# Mutating a minibinder against autophagy-related protein 8

The starting design was a helical, 73-residue minibinder that laid its first and third helices against autophagy-related protein 8, a ubiquitin-like protein involved in autophagosome formation.

Target sequence: MSSFKKEHPFEKRQAEAQRIRSKYPDRIPVICEKADRSDIPDIDKKKYLVPADLTVGQFVYVIRKRIKLSPEKAIFIFINNVLPPTAALMSNIYEEQKDVDGFLYITYSGENTFGQ

Starting binder: SRNFTADERMLLNIFRIVLRTAKIPPAKAQRFVDIGKRSIPAVEKFIWGFFGEGLSPEELEKFAEKELGKVNQ

This is the structural model for those sequences.
């Protein structure tokens, strides 16, 4: 279970996601967290508002820059335990994969081992 | 006239998306891009601030002027 979900009741998460979408219809409410067992650097903030027409690849690039990941090190993101296509728009991923609370949950890892 | 690396071009493309999402008028957005080409670190700081902050368009414009104004024309 996401630590954000453990720390915040569903009703509060849903209200916040609805508030963000109502106020900023061209931004996607994202929860981004490090995979529990990965050695990759952690991010101290979990909640982000990202442009709807940003691609997955562009989002990953921003995450790389934030954690100051050296260029030779890999980073992977997972949404519902699946690697999303790099060229996909965040808005399309959001509509297809958003949580019932209205947030898009993203896990990042240094290892490409998430899946079934 | 300057050659940008693939990394810098990616960052500037993200910056253009952020400025549009922030509702910054196109002429002003182009001026911010031109300034940002002279300081990629200032562009990085702006993008991260945009992602992490729930700022209004007005607050984002002031933030951009502050961070990019430090670069000096």

Binder Ile14, Ile17 and Phe51 covered a hydrophobic patch around target Pro51, Leu54 and Val62, and binder Phe51 also formed a backbone-to-backbone hydrogen bond with target Leu49. At the rim, binder Asp7, Arg20, Lys23 and Glu53 made salt bridges.

All structures and binding outcomes here were predicted, not measured. Each round mutated the best design so far, called the template.

## Round 1: Asn13His + Thr21Lys

In helix 1, Asn13 grazed target Gln58, while Thr21 rested against target Asp26 and Pro51. Predicted affinity declined steeply from the template.

His13 hydrogen-bonded to Gln58, and Lys21 exchanged the Asp26 contact for a salt bridge with target Asp53. These contacts do not explain so large a drop, and neither mutation was tested alone.

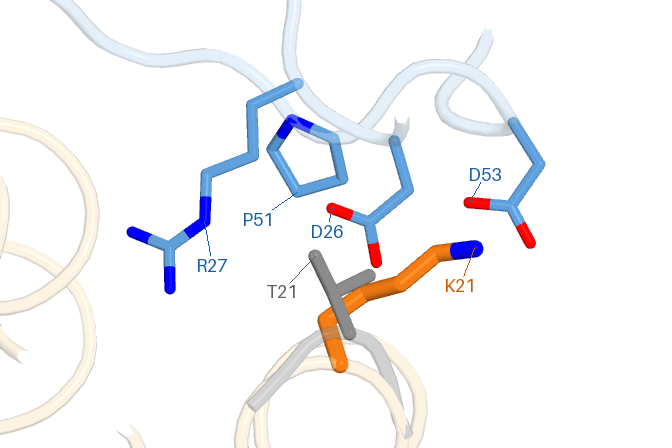
Thr21Lys beside target Asp26, Arg27, Pro51 and Asp53, with the old side chain gray, the new one orange and target residues blue. Dashes in these pictures mark polar contacts in a single prediction; the discussion ignores those that don't recur across predictions.

## Round 2: Arg20Leu + Ile47Leu

Binder Arg20 formed a salt bridge with target Asp53, and Ile47 in helix 3 touched target Val62. In terms of modelled binding, the pair was a step backward.

Neither leucine held a steady target contact, and binder Trp48 traded target Tyr48 for Lys65. Losing the charge pair, the hydrophobic contact or both probably caused the decline.

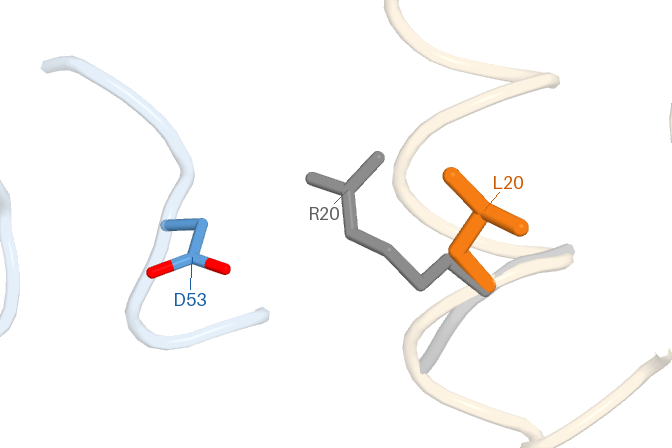
Arg20Leu beside target Asp53.

## Round 3: Leu60Phe

Leu60, in helix 4, only brushed target Arg27. With phenylalanine introduced, computed affinity was conserved, and the template stayed unchanged.

The ring found no lasting partner on the target, suggesting that this position was too peripheral to matter much.

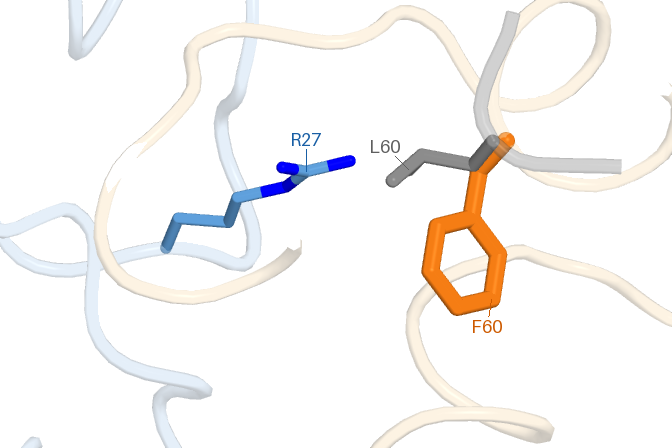
Leu60Phe near target Arg27.

## Round 4: Ile14Asn + Phe51Tyr

Binder Ile14 sat among target Leu54, Gln58, Tyr61 and Val62, while binder Phe51 nestled against target Val50, Pro51, Leu54, Phe59 and Val62. The pair was predicted to reduce affinity sharply.

Asn14 replaced its packing with a hydrogen bond to the Gln58 backbone. Tyr51 kept the backbone bond to target Leu49 but lost Val50 and Phe59. Both mutations put polar groups on a greasy surface, where the cost of shedding water was probably not repaid.

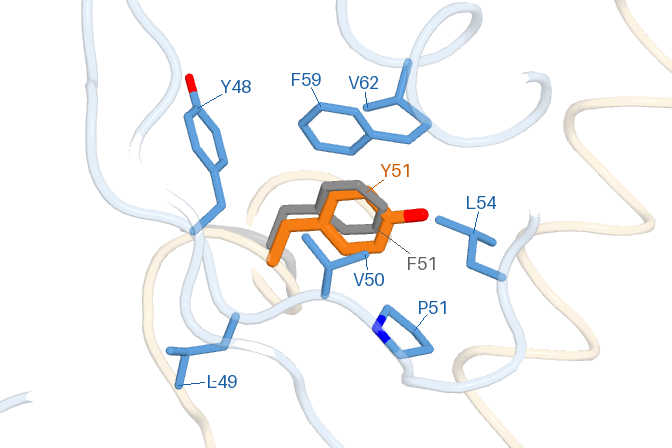
Phe51Tyr among target Leu49, Val50, Pro51, Leu54, Phe59 and Val62.

## Round 5: Thr21Tyr

Thr21, near the end of helix 1, lay against target Asp26 and Pro51. The prediction for tyrosine was a decline in affinity.

Tyr21 kept both contacts and added hydrogen bonds to target Asp53 and the backbone of Ala52 and Asp53. Those bonds may not have compensated for the water they displaced, so a longer contact list is no guarantee of a better design.

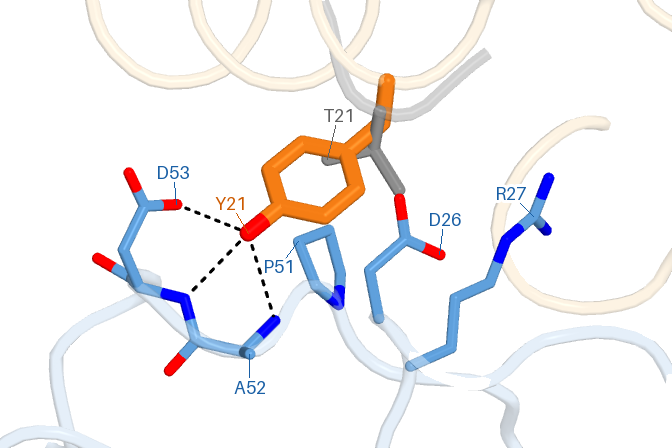
Thr21Tyr with target Asp26, Pro51, Ala52 and Asp53.

## Round 6: Ile17Thr + Glu44Asn

Binder Ile17 covered target Pro51 and Leu54, whereas Glu44 in helix 3 scarcely reached target Lys65. For predicted binding, this was a setback.

Thr17 touched target Pro51 and Asp53 but no longer Leu54, and Asn44 remained marginal. Reduced hydrophobic cover is a plausible cause, although the lost negative charge near Lys65 may have contributed.

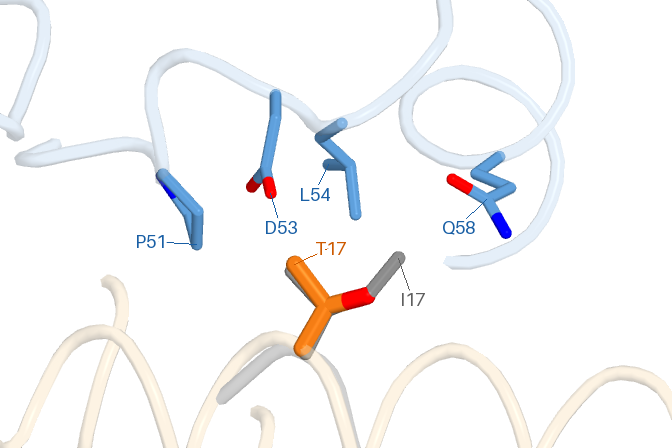
Ile17Thr with target Pro51, Asp53, Leu54 and Gln58.

## Round 7: Glu44Arg + Ile47His

On helix 3, Glu44 skimmed target Lys65 and Ile47 leaned on target Val62. Together, the mutations compromised expected affinity.

Arg44 placed a positive charge near Lys65, His47 made no stable contact, and binder Trp48 also lost Val62. Repulsion and poorer packing could each have played a part.

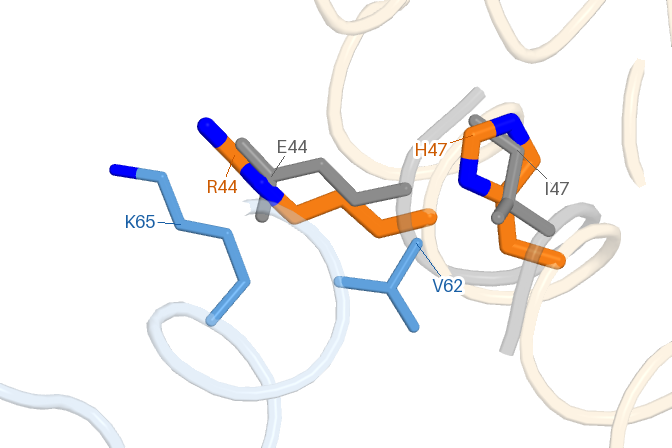
Glu44Arg + Ile47His near target Val62 and Lys65.

## Round 8: Phe50Val

Phe50, in helix 3, lay across target Arg27 and Pro51. Valine was predicted to weaken binding relative to the template.

Val50 made only a hydrogen bond from its backbone to Arg27, and binder Ile17 lost its Pro51 contact too. Valine was probably too short to cover this surface.

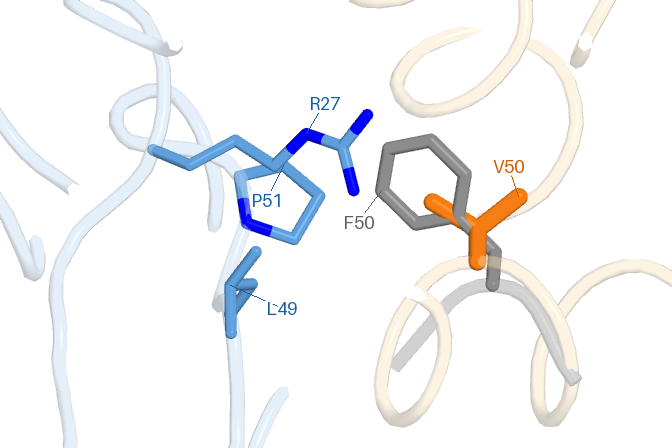
Phe50Val beside target Arg27, Leu49 and Pro51.

## Round 9: Phe50Tyr

This mutation added a hydroxyl to the binder ring covering target Arg27 and Pro51. Computed affinity fell below the template's.

Tyr50 retained the packing and hydrogen-bonded to Arg27 through both backbone and side chain. The contacts leave the decline unexplained.

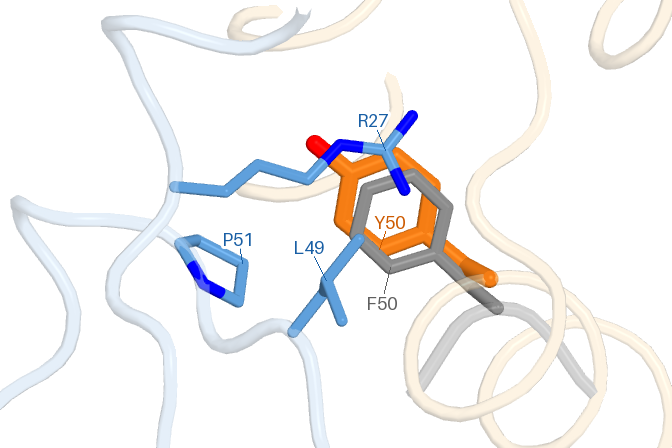
Phe50Tyr beside target Arg27, Leu49 and Pro51.

## Round 10: Ile14Met + Thr21Lys

Binder Ile14 contacted target Leu54, Gln58, Tyr61 and Val62, and binder Thr21 met target Asp26 and Pro51. In modelled binding, the pair was a large step backward.

The binder could not be placed reliably, so there were no new contacts to interpret. Thr21Lys also featured in the steep drop of round 1, which makes it a suspect without clearing Ile14Met.

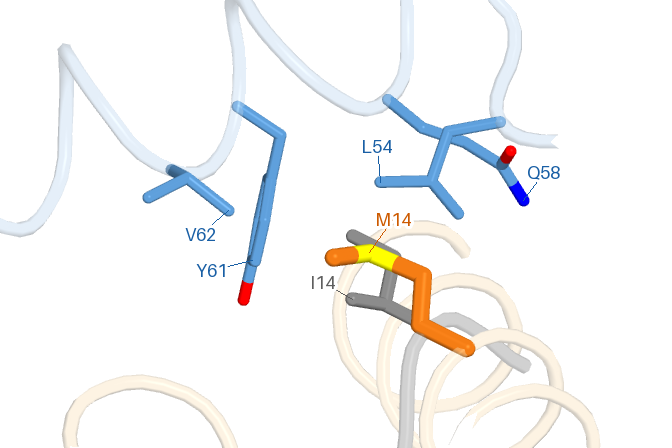
Ile14Met with target Leu54, Gln58, Tyr61 and Val62.

## Round 11: Thr21Arg

Binder Thr21 offered a small, neutral side chain to target Asp26 and Pro51. Introducing arginine lowered predicted affinity.

Arg21 formed salt bridges with target Asp26 and Asp53 but left Pro51. Binder Lys23 and Arg20 already paired with those aspartates, so the extra charge may have been worth less than the packing it replaced.

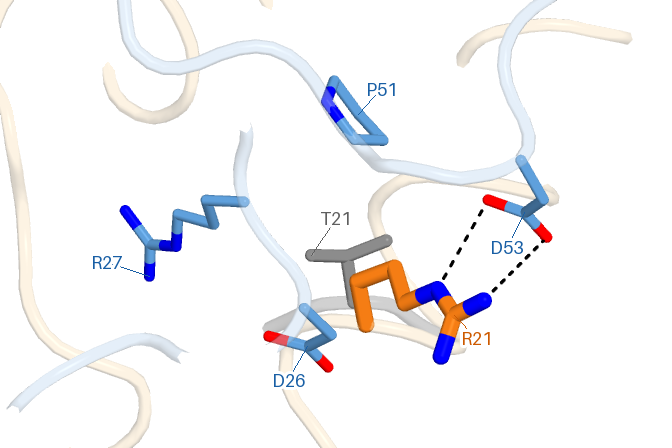
Thr21Arg with target Asp26, Arg27, Pro51 and Asp53.

## Round 12: Leu11Ala + Phe51Met

Leu11 in helix 1 touched target Tyr61, and binder Phe51 occupied the patch formed by target Val50, Pro51, Leu54, Phe59 and Val62. The pair was predicted to enhance affinity, and this variant became the template.

Ala11 still reached Tyr61, and Met51 kept all of the phenylalanine's contacts, including the backbone bond. Binder Met10 gained packing with target Gln58, binder Trp48 reached target Lys45, and binder Glu44 hydrogen-bonded to Tyr61. Smaller or more flexible side chains may have let the helices settle better, though neither mutation can be credited separately.

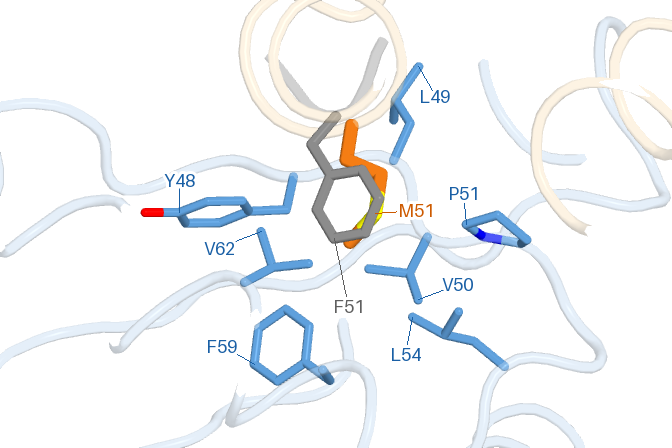
Phe51Met among target Leu49, Val50, Pro51, Leu54, Phe59 and Val62.

## Round 13: Phe46Ile

Phe46, in helix 3, had no consistent contact with the target. Predicted affinity improved, and Phe46Ile joined Leu11Ala + Phe51Met in the template.

Ile46 made no steady contact either, while binder Thr21 shifted from target Asp26 to Arg27. The effect was presumably indirect, perhaps through packing within the binder.

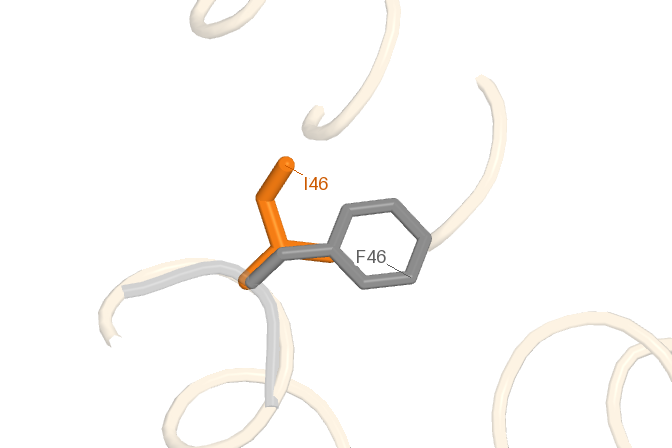
Phe46Ile, with no target residue close enough to draw.

## Round 14: Phe50Leu

In this template, binder Phe50 covered target Arg27 and Pro51, and its backbone hydrogen-bonded to Arg27. Leucine was neither a gain nor a loss in modelled binding and was not kept.

Leu50 lost the hydrogen bond but preserved the packing. Valine had shown the reverse on the earlier template, which suggests that hydrophobic reach mattered more than that bond or an aromatic ring.

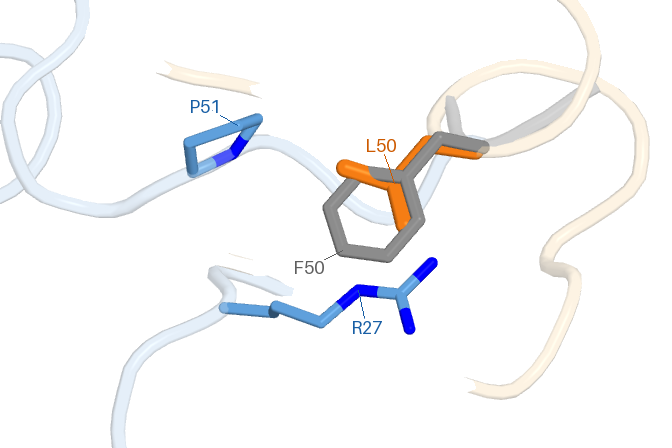
Phe50Leu against target Arg27 and Pro51.

## Round 15: Ala11Glu

Binder Ala11 rested on target Tyr61. With glutamate there, expected affinity was conserved, and the template retained alanine.

Glu11 both touched and hydrogen-bonded to Tyr61, while binder Glu44 lost its own bond to that residue. One bond apparently substituted for the other.

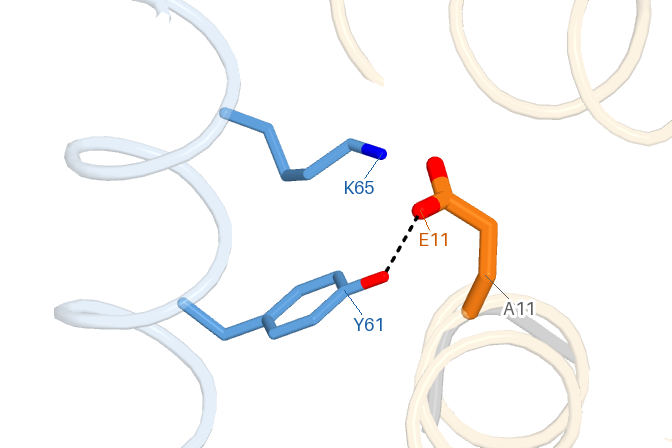
Ala11Glu near target Tyr61 and Lys65.

## Round 16: Phe50Tyr

Tyrosine again replaced binder Phe50 over target Arg27 and Pro51, now in the updated template. It was predicted to preserve affinity and was not carried forward.

Tyr50 kept the existing contacts, without the side-chain hydrogen bond of round 9, and binder Thr21 regained target Asp26. The different outcome suggests that tolerance for the hydroxyl depended on the surrounding binder residues.

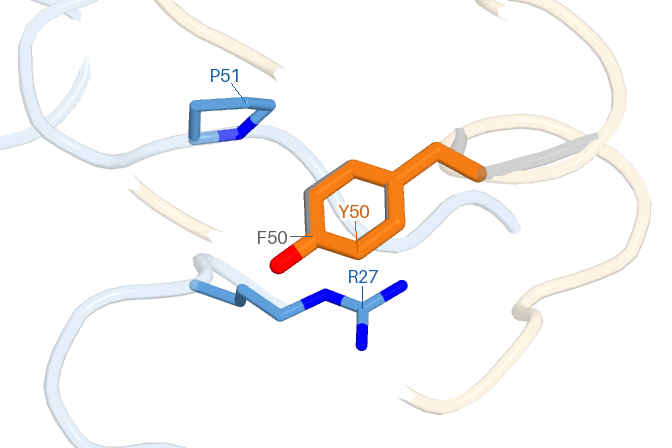
Phe50Tyr against target Arg27 and Pro51.

## Round 17: Leu55Arg

Leu55, in a binder loop, hydrogen-bonded through its backbone to target Arg27. Computed affinity showed no real departure from the template, which stayed as it was.

Arg55 made the same bond, as might be expected for a contact that did not use the side chain.

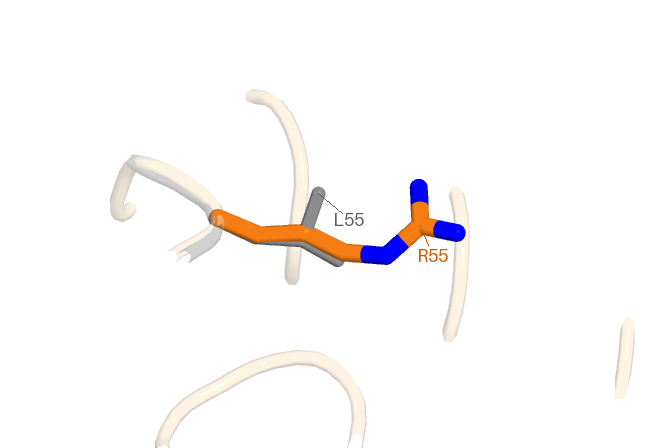
Leu55Arg, with no target residue near enough to draw.

## Round 18: Thr21Phe

Binder Thr21 now sat against target Arg27 and Pro51. For predicted binding, phenylalanine was neither better nor worse, so threonine stayed.

Phe21 spread over target Asp26, Pro51, Ala52 and Asp53, while binder Ile14 lost target Leu54, possibly cancelling any gain. Bulk alone therefore seems an unlikely explanation for the earlier declines at position 21.

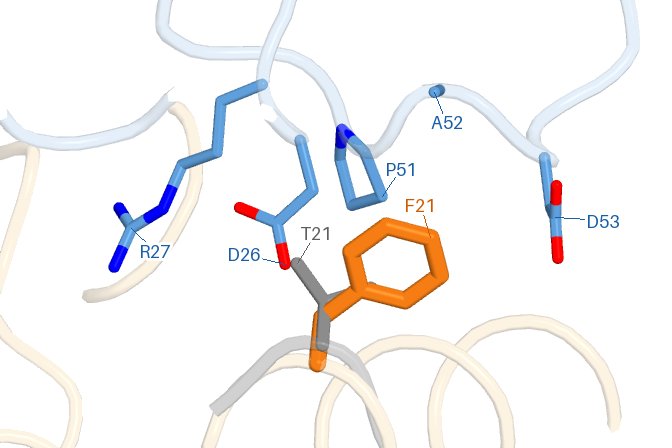
Thr21Phe with target Asp26, Arg27, Pro51, Ala52 and Asp53.

## Round 19: Thr21Tyr + Pro57Ile

Binder Thr21 touched target Arg27 and Pro51, and Pro57 in helix 4 lay against target Tyr24. The pair compromised modelled affinity and was dropped.

Tyr21 rebuilt the hydrogen bonds of round 5, while Ile57 left Tyr24 and only grazed Arg27. Since phenylalanine was tolerated, the tyrosine hydroxyl may have been costly, but losing the proline could also account for the result.

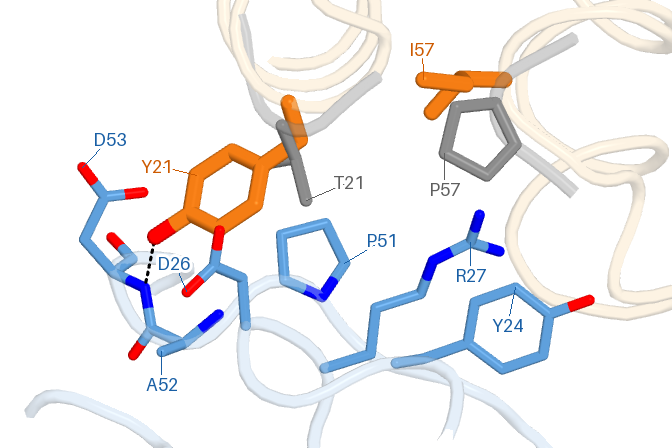
Thr21Tyr + Pro57Ile with target Tyr24, Asp26, Arg27, Pro51, Ala52 and Asp53.

## The resulting design: Leu11Ala + Phe46Ile + Phe51Met

The best design was the template from round 13. It had a confidently modelled interface and was predicted to bind far better than the start.

Final binder: SRNFTADERMALNIFRIVLRTAKIPPAKAQRFVDIGKRSIPAVEKIIWGFMGEGLSPEELEKFAEKELGKVNQ

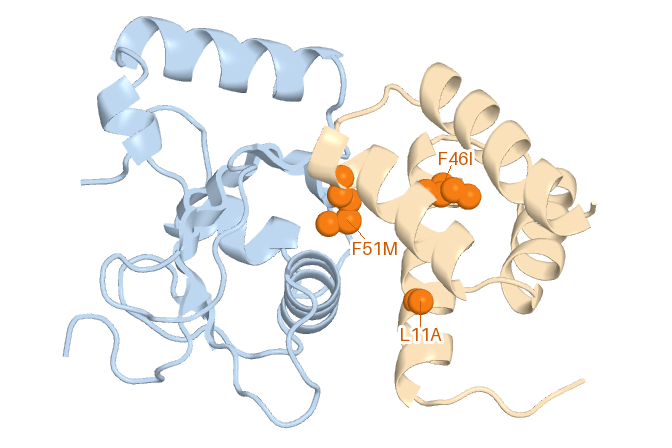
The whole final complex, with the target pale blue, the binder pale orange and side chains that differ from the start as orange spheres.

## What this target wants from a binder

The predictions favor a nonpolar center over target Val50, Pro51, Leu54, Phe59 and Val62. Binder Ile14, Ile17 and Met51 supplied it, with the backbone of Met51 bonded to target Leu49. Around that center, binder Met10 and Ala11 met target Tyr61, and binder Trp48 lay against target Lys45, Tyr48 and Arg66. Binder position 50 appears to need a hydrophobic side chain long enough to cover target Arg27 and Pro51, such as phenylalanine or leucine. Met51 was favored in combination with Ala11, and Ile46 despite having no steady target contact.

At the rim, the favored design had complementary charges, with binder Arg20, Lys23 and Glu44 facing target Asp53, Asp26 and Lys65, respectively. Threonine or phenylalanine suited binder position 21.

The predictions argue against arginine or tyrosine at binder position 21 and valine at 50. On evidence from paired mutations only, they also discourage lysine at 21, polar replacements at 14, 17, 47 and 51, and a positive charge beside target Lys65. Overall, they favor keeping hydrophobic packing intact over trading it for extra hydrogen bonds or salt bridges.